# Computed redesign of an antibody Fv against an F5/8 type C domain-containing protein

The target was an F5/8 type C domain-containing protein from Planctomycetota.

Target sequence: MQHVTIDLGEEHEIYAVVLWHFHKQARVYFDVIVQVAKDKDFIDSVTVFNNDIDNSAGQGVGEDMHYVETNEGLLIDAKGVRGRYVRCYSNGNSANDLNHYIEVEVWGK

Starting antibody Fv, heavy chain then light chain: VH: QVQLQESGPGLVAPSQSLSITCTVSGFSLTDRFINWVRQPPGKGLEWLGMIESKGRTAYNSALKSRLSISKDNSKSQVFLKMNSLHTDDTARYYCARLKRTYLDYWGQGTTLTVSS VL: DIVLTQSPASLSASVGETVTITCRASGNLYYVLAWYQQKQGKSPQLLVYSASKLADGVPSRFSGSGSGTQYSLKINSLQPEDFGSYYCQHQLGESMTFGGGTKLEIK

Backbone model:
């Protein structure tokens, strides 16, 4: 289980997050969790995606389906959640245990 | 320790309904998905359906009209109901716990015989 | 829905031999393939997940491999306890499917 945190510098109304794992072939990524928070310690964070269906990361039981990630990444509807920090978790993929680096785009106002 | 145990009626007449109970221990049904799988005598495994941690269900499309899966989180029980039984529904019925995309723990199974 | 076709349907082999069982899919599985062993009269047990990863407690004489639409389970140096049936399985989204099974008999 690994994660990265993106500081947007100030609060934004976030309507989309797009993430990529760097890979040459499409595969399924496991325990992908994306959280938005106003605070750097993620107090009162909002989860906008979670496919960790057995709560292995301790971040809550995921309700999102497993997905095949292509070079187009994963598009997440963040529904206008307000926040400054975006945190992305991953825990391996269907081919191996490597997460590869995550590229993240945040779309908002 | 993780355990799953099925219990059911054993013998049922055609056209009647089946109800099988899966009792789990060592984990919470609010944290895990449970699948139902059956195996006719001398034949392979057939997935029937699953129930997710929050109670959503999915079913084998060929059997969907006859199946219902529900659970009681407080009793650690998952229920499989099947209507309009035929003799070819005779099988051993298993419940099994999902981890990511595979079944890591299985019950011992319970045999259902559908016969006049 | 993905269809899994196992081959052979049955095979006989002697203790100490190496055997390979194959699982062919109607579409790309993206390494999402598990193998189960079922001894006679017992429940299935997980052997391999994610195409090549051994479940806890599984002897190293078992190995899984493959990609795309073709996957294999290899058993080196067969032991008497390896007798039984083997099933491949795939799940992605809301449906799960099993191969038809391979019955392994020890001579």
């Amino acid at each position: 289980m690994q994660h990265v945190t993106i500081d947007l510098g100030e609060e934004h109304e976030i309507y989309a997050v797009v993430l990529w794992h760097f890979h040459k072939q499409a595969r399924v990524y496991f325990d992908v969790i994306v959280q938005v928070a106003k605070d750097k310690d993620f107090i009162d964070s909002v989860t906008v995606f979670n496919n960790d269906i057995d709560n292995s990361a301790g971040q809550g039981v995921g309700e999102d389906m497993h997905y095949v990630e292509t070079n187009e990444g994963l598009l997440i509807d963040a529904k206008g959640v307000r926040g400054r920090y975006v945190r992305c978790y991953s825990n391996g993929n269907s081919a191996n245990d490597l997460n590869h680096y995550i590229e993240v785009e945040v779309w908002g106002k | 320790q993780v355990q799953l145990q099925e219990s059911g009626p054993g013998l049922v007449a055609p056209s009647q309904s089946l109800s099988i109970t899966c009792t789990v221990s060592g984990f919470s049904l609010t944290d895990r998905f449970i699948n139902w799988v059956r195996q006719p005598p001398g034949k392979g495994l057939e997935w029937l359906g699953m129930i997710e941690s929050k109670g959503r269900t999915a079913y084998n499309s060929a059997l969907k009209s006859r199946l219902s899966i529900s659970k009681d989180n407080s009793k650690s029980q998952v229920f499989l109901k099947m209507n309009s039984l035929h003799t070819d529904d005779t099988a051993r019925y298993y419940c099994a716990r999902l981890k990511r995309t595979y079944l890591d723990y299985w019950g011992q199974g319970t045999t259902l015989t559908v016969s006049s | 829905d993905i269809v899994l076709t196992q081959s052979p349907a049955s095979l006989s082999a002697s203790v100490g031999e190496t055997v390979t069982i194959t699982c062919r899919a109607s579409g790309n599985l993206y390494y999402v393939l598990a193998w189960y062993q079922q001894k006679q009269g017992k429940s299935p047990q997980l052997l391999v997940y994610s195409a090549s990863k051994l479940a806890d407690g599984v002897p190293s004489r078992f190995s899984g491999s493959g990609s795309g639409t073709q996957y294999s389970l290899k058993i080196n140096s067969l032991q008497p306890e390896d007798f039984g049936s083997y099933y491949c399985q795939h799940q992605l989204g809301e449906s799960m499917t099993f191969g038809g099974g391979t019955k392994l008999e020890i001579k």

Every structure and every outcome reported here came from computation; none was measured in a laboratory. Binder residues carry the prefix H: or L:, target residues carry none, and numbering is sequential along each chain.

## The light-chain loops near S94 and H66

The first step combined H:F33->L/L:Y30->L/L:Y31->F, in the first CDR loops of the two chains. The grip of this variant on the target was predicted to loosen greatly, so the parent was kept. In the parent, H:F33 packed against I53. L:Y30 lay against A26 and V68, with a backbone hydrogen bond to S94, and L:Y31 hydrogen-bonded to Q25 while covering S94 and A95. None of the three replacements could be placed reliably, so their new contacts are unknown. Leucine's smaller, non-aromatic side chain may have covered less of the surface beside L:30, but the three substitutions were not separated.

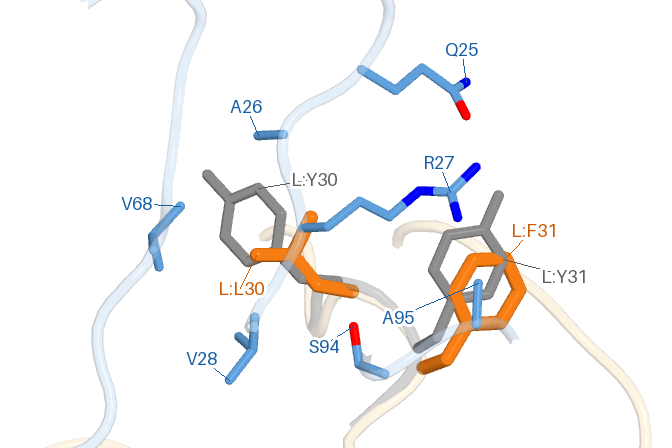
Close-up of L:Y30->L/L:Y31->F with target residues Q25, A26, R27, V28, V68, S94 and A95; the old side chains are gray, the new ones orange and the target's residues blue. Here and below, any dashes link polar atoms that lie close in one sampled model; the text goes by what most predictions agree on, which may be fewer bonds.

The next step paired L:Y31->G with L:P92 in place of leucine, written L:Y31->G/L:L92->P. As a result, affinity toward the target was predicted to be lost by a wide margin, and the parent stayed as it was. L:Y31 had supplied the contacts with Q25, S94 and A95, and L:L92, in CDR-L3, had rested on V28 and H66. Neither new residue had a dependable modelled position. Glycine has no side chain with which to cover S94 and A95, a likely part of the loss, although the share due to proline cannot be told.

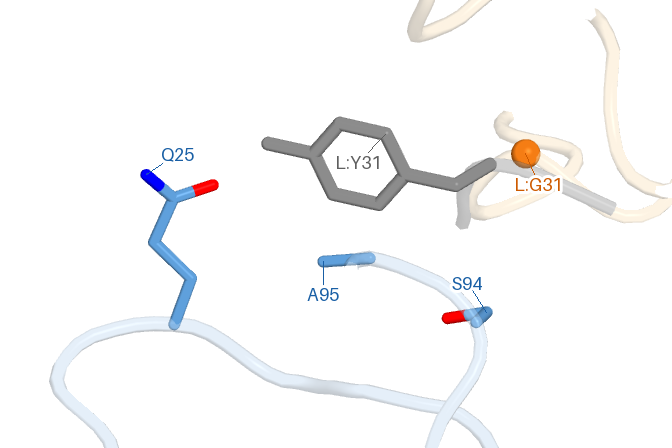
Close-up of L:Y31->G with target residues Q25, S94 and A95.

L:L92->Y was then tried alone. With it in place, the target was predicted to be engaged worse than by the parent, which was retained. The leucine had made nonpolar contact with V28 and H66; the tyrosine's position was too uncertain to read. A bulky, rigid ring may simply have suited this spot less well than leucine, but the contacts do not settle the matter.

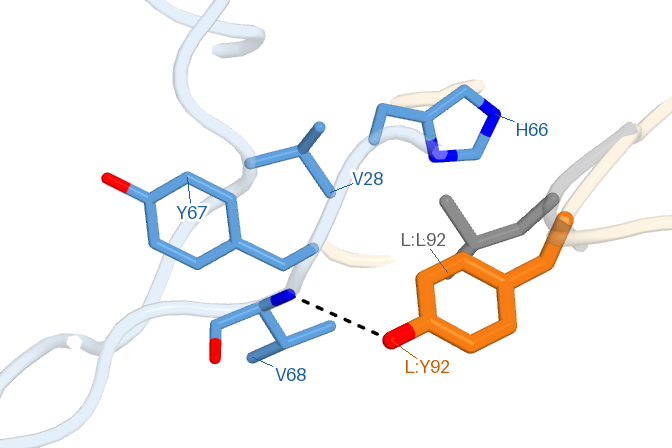
Close-up of L:L92->Y with target residues V28, H66, Y67 and V68.

## The third heavy-chain loop beside D31

The following step was H:R100->Y/L:S50->V, in CDR-H3 and CDR-L2. The predicted grip of the variant loosened greatly, and the parent was unchanged. H:R100 had packed against F30, formed a salt bridge with D31, and hydrogen-bonded through its side chain to the backbone of N91 and through its own backbone to H66. L:S50 had made only slight contact with F30 and S94. The replacements had no reliable placement. Tyrosine carries no positive charge to pair with D31, which probably mattered, though the valine came with it.

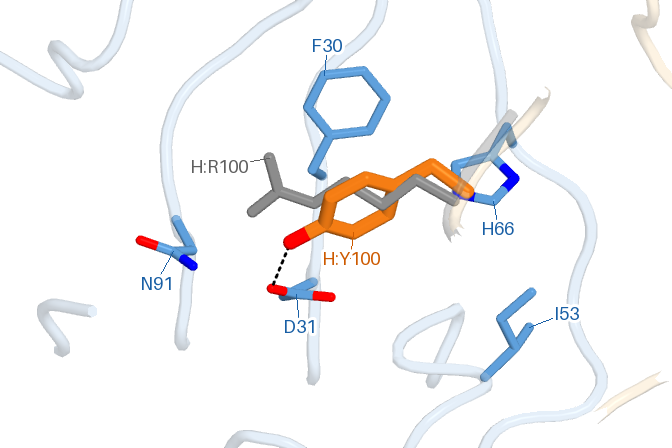
Close-up of H:R100->Y with target residues F30, D31, I53, H66 and N91.

Two neighbors in the same loop changed next, as H:K99->A/H:R100->T. Affinity toward the target was again predicted to be lost by a wide margin, and the parent stood. H:K99 had made a faint contact with D54, while H:R100 held the contacts with F30, D31, H66 and N91 described above. The new side chains could not be positioned with confidence. Both substitutions removed a positive charge from a region containing D31 and D54, a plausible cause that cannot be divided between them.

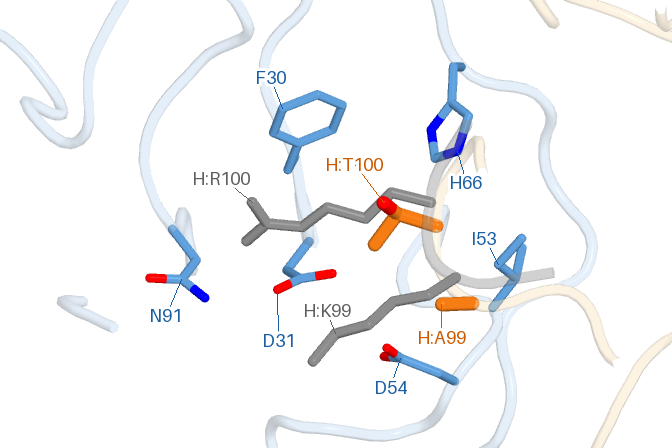
Close-up of H:R100->T/H:K99->A with target residues F30, D31, I53, D54, H66 and N91.

## From Q25 and R27 to E63 and M65

L:Y31->W was a single substitution in CDR-L1. With it in place, the target was predicted to be engaged better than by the parent, and tryptophan was carried forward. The tyrosine's hydrogen bond to Q25 disappeared, but the tryptophan packed against Q25 and R27 as well as S94 and A95. Its larger aromatic surface probably more than repaid the lost polar contact.

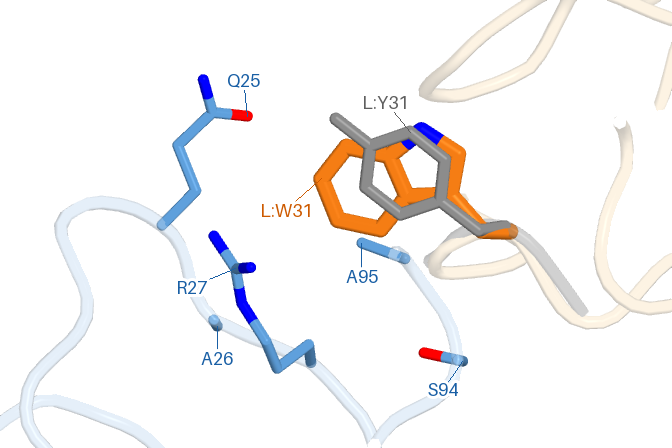
Close-up of L:Y31->W with target residues Q25, A26, R27, S94 and A95.

From this new parent, the next step was H:E52->R/L:S50->T, in the second CDR loops. The predicted grip of the variant tightened, and both substitutions were kept. H:E52 had made no lasting contact; H:R52 hydrogen-bonded through its side chain to the backbone of E63 and packed on M65. L:T50 settled more firmly than serine against F30 and S94. The backbones of H:S53 and H:K54 also gained hydrogen bonds to E63, while H:R100 lost its hydrogen bonds to H66 and N91. Removing a negative charge near E63 may have helped, but the threonine's contribution was not isolated.

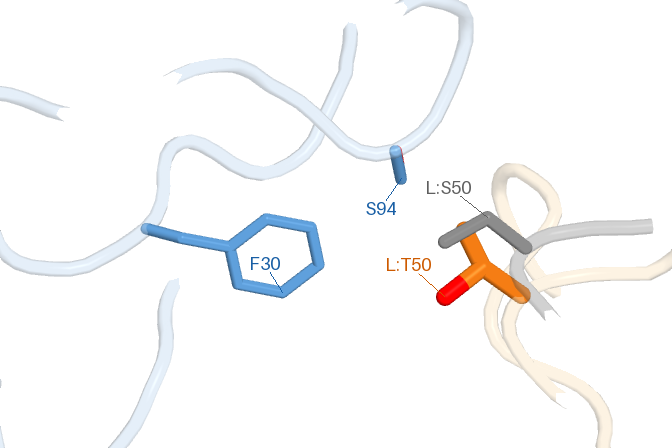
Close-up of L:S50->T with target residues F30 and S94.

CDR-L3 was altered next by L:Q91->G/L:E94->T. As a result, affinity toward the target was predicted to be gained, and both changes entered the parent. L:Q91 and L:E94 had each made only slight contact with M65. The glycine made none, whereas the threonine packed on M65. L:L92 gained a backbone-to-backbone hydrogen bond with H66 but gave up contacts with Y67 and V68, and H:R100 regained its side-chain hydrogen bond to the backbone of N91. Uncharged threonine, with its methyl group, is plausibly a better partner for M65 than glutamate, though the two changes came together.

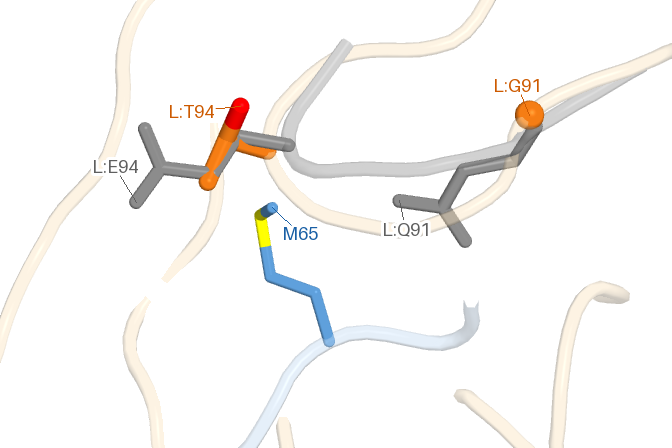
Close-up of L:E94->T/L:Q91->G with target residue M65.

## Both chains across R27, H66 and E63

L:W31->Y/L:T50->S restored the starting residues at two light-chain positions. With them in place, the target was predicted to be engaged worse than by the parent, which was kept. L:Y31 still covered S94 and A95 but lost Q25 and R27, and L:S50 returned to slight contact with F30 and S94. Both side chains were smaller than those they replaced, which probably cost contact surface.

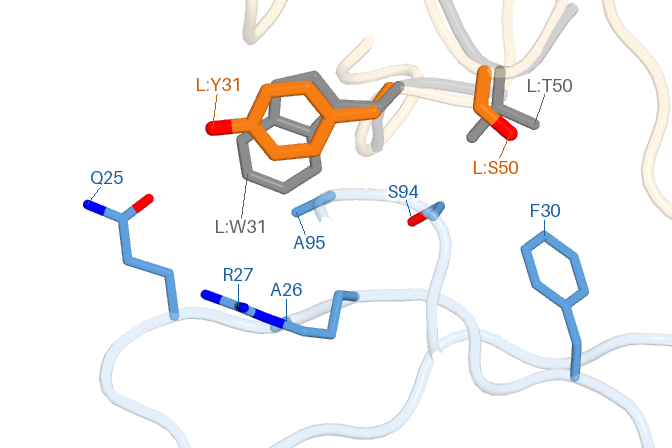
Close-up of L:W31->Y/L:T50->S with target residues Q25, A26, R27, F30, S94 and A95.

The next step was H:F33->D/L:L92->R. The predicted grip neither tightened nor loosened appreciably, and the parent was retained. H:F33 had packed on I53 and E63, but the aspartate made only faint contact with I53. L:R92 lay against V68 and lost leucine's packing and backbone hydrogen bond with H66. Backbone hydrogen bonds from H:S53 and H:K54 to E63 also vanished, while H:K99 gained a salt bridge with D54. That new charge pair may have offset some of the losses.

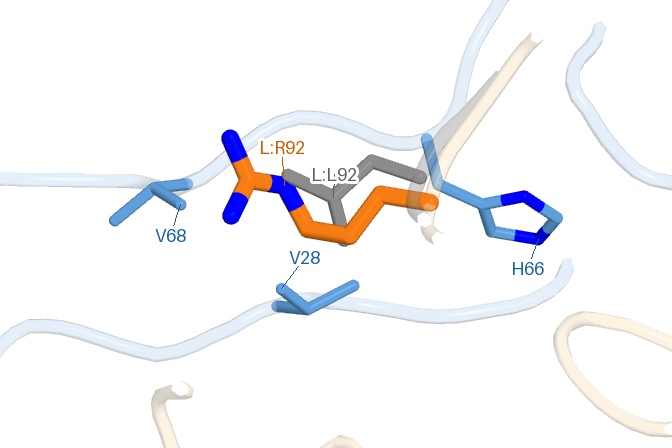
Close-up of L:L92->R with target residues V28, H66 and V68.

H:F33->P/L:L92->R/L:G93->L followed. Affinity toward the target was predicted to be neither gained nor lost to any clear extent, so the parent did not change. H:P33 kept I53 but not E63. L:R92 packed on H66 without leucine's backbone hydrogen bond, and L:L93 turned glycine's faint contact with M65 into firm packing. The backbone hydrogen bonds from H:S53 and H:K54 to E63 were lost, while H:R32 and H:R56 formed salt bridges with D54 and E63. These gains and losses may have roughly balanced.

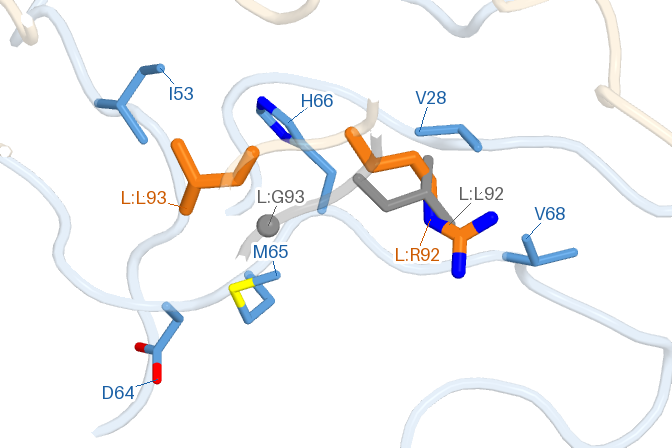
Close-up of L:L92->R/L:G93->L with target residues V28, I53, D64, M65, H66 and V68.

The next step joined H:S53->A/L:W31->Y/L:T50->S. With these in place, the target was predicted to be engaged worse than by the parent, which remained. H:A53 packed on V61 but lost serine's backbone hydrogen bond to E63. L:Y31 again gave up Q25 and R27, and L:S50 touched F30 and S94 only lightly. H:R52 gained a salt bridge with E63, evidently without making up the difference. The smaller light-chain residues may account for the result, since the same pair had fared worse without H:S53->A.

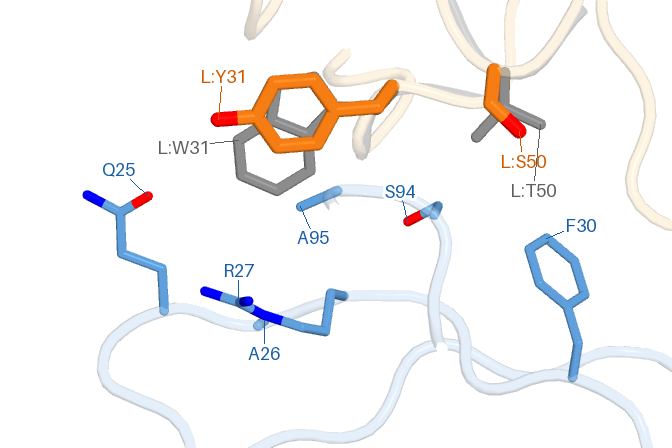
Close-up of L:W31->Y/L:T50->S with target residues Q25, A26, R27, F30, S94 and A95.

## The heavy-chain loops from D31 to E63

H:F33->Y/H:S53->A/H:Y102->Q changed all three heavy-chain CDR loops. The predicted grip of the variant tightened, and all three substitutions were carried forward. H:Y33 kept its packing on I53, lost E63, and gained a side-chain hydrogen bond to the backbone of G62. H:A53 touched V61 faintly and no longer bonded to E63; H:102 made no lasting contact before or after. The backbone hydrogen bond from H:K54 to E63 was lost, while L:L92 gained one to H66. Tyrosine's added hydroxyl is a plausible source of the gain, but the step did not isolate it.

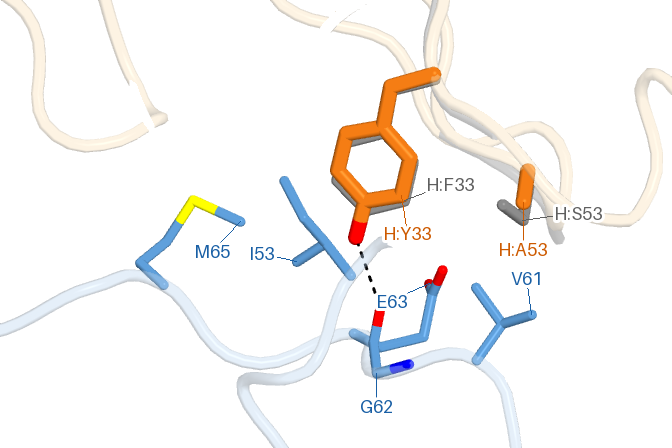
Close-up of H:F33->Y/H:S53->A with target residues I53, V61, G62, E63 and M65.

H:R52->S was tested alone on this new parent. Affinity toward the target was predicted to be neither gained nor lost appreciably, and arginine was retained. It had hydrogen-bonded to the backbone of E63 and packed on M65; serine lost M65 but hydrogen-bonded to the side chain of E63. H:K54 and H:R56 also gained hydrogen bonds to the backbone of E63, which may have compensated for the shorter side chain.

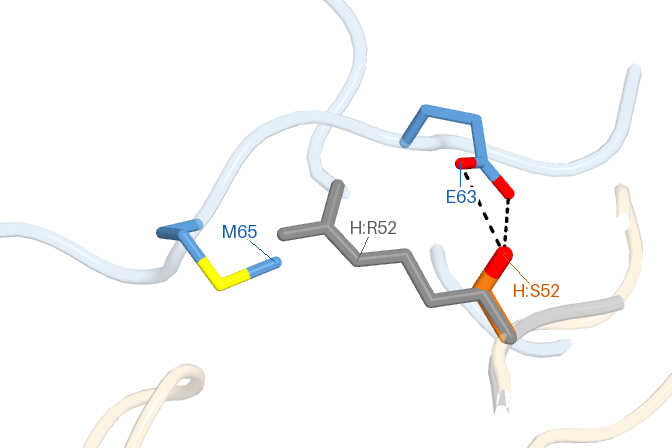
Close-up of H:R52->S with target residues E63 and M65.

The last step was H:R32->F/H:R100->S. With both in place, the target was predicted to be engaged far worse than by the parent, which stood. H:F32 still packed on D54, as arginine had. H:S100 lost F30, the salt bridge with D31 and the side-chain hydrogen bond to N91, gaining only backbone hydrogen bonds to D54 and H66. Loss of the charge facing D31 probably contributed, though H:R32 had changed too.

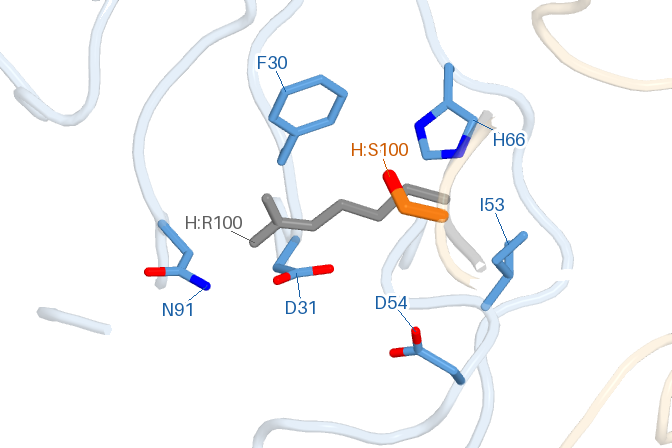
Close-up of H:R100->S with target residues F30, D31, I53, D54, H66 and N91.

## The assembled design

The overall best was the parent that entered the last step. It differed from the start by H:F33->Y/H:E52->R/H:S53->A/H:Y102->Q and L:Y31->W/L:S50->T/L:Q91->G/L:E94->T, and was predicted to bind far better.

Final design: VH: QVQLQESGPGLVAPSQSLSITCTVSGFSLTDRYINWVRQPPGKGLEWLGMIRAKGRTAYNSALKSRLSISKDNSKSQVFLKMNSLHTDDTARYYCARLKRTQLDYWGQGTTLTVSS VL: DIVLTQSPASLSASVGETVTITCRASGNLYWVLAWYQQKQGKSPQLLVYTASKLADGVPSRFSGSGSGTQYSLKINSLQPEDFGSYYCQHGLGTSMTFGGGTKLEIK

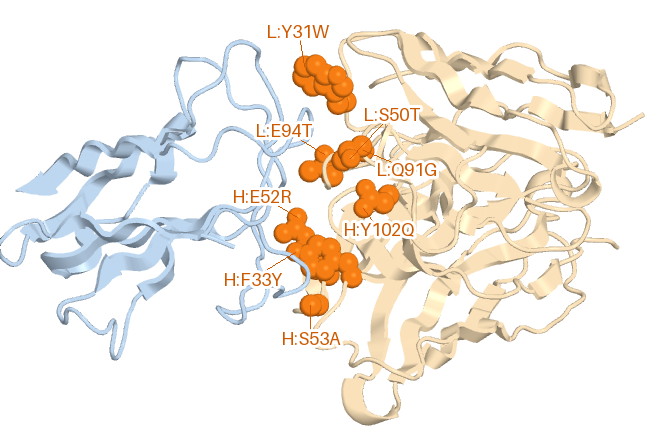
The whole final complex, with the target pale blue, the binder pale orange, and the side chains that differ from the start shown as orange spheres.

## What this target wants from a binder

The predictions favored a large aromatic residue at L:31, against Q25, R27, S94 and A95. Tryptophan beat tyrosine when tested alone, and combinations with phenylalanine or glycine there fared far worse. They also favored arginine at H:100, where F30, D31 and N91 meet: tyrosine, threonine and serine all accompanied large losses, though always with a second substitution.

At L:92, beside H66, leucine was the safest choice. Tyrosine alone was worse, proline belonged to a far worse pair, and arginine was tolerated in combinations. Threonine was favored at L:50 near F30 and at L:94 near M65, but neither was tested alone.

H:33 was more permissive. Tyrosine, able to reach both I53 and G62, came with a gain, yet combinations with aspartate or proline matched phenylalanine. At H:52, arginine and serine performed alike, so avoiding glutamate near E63 may matter more than a long side chain. The clearest things to avoid were small residues at L:31 and the loss of positive charge at H:100.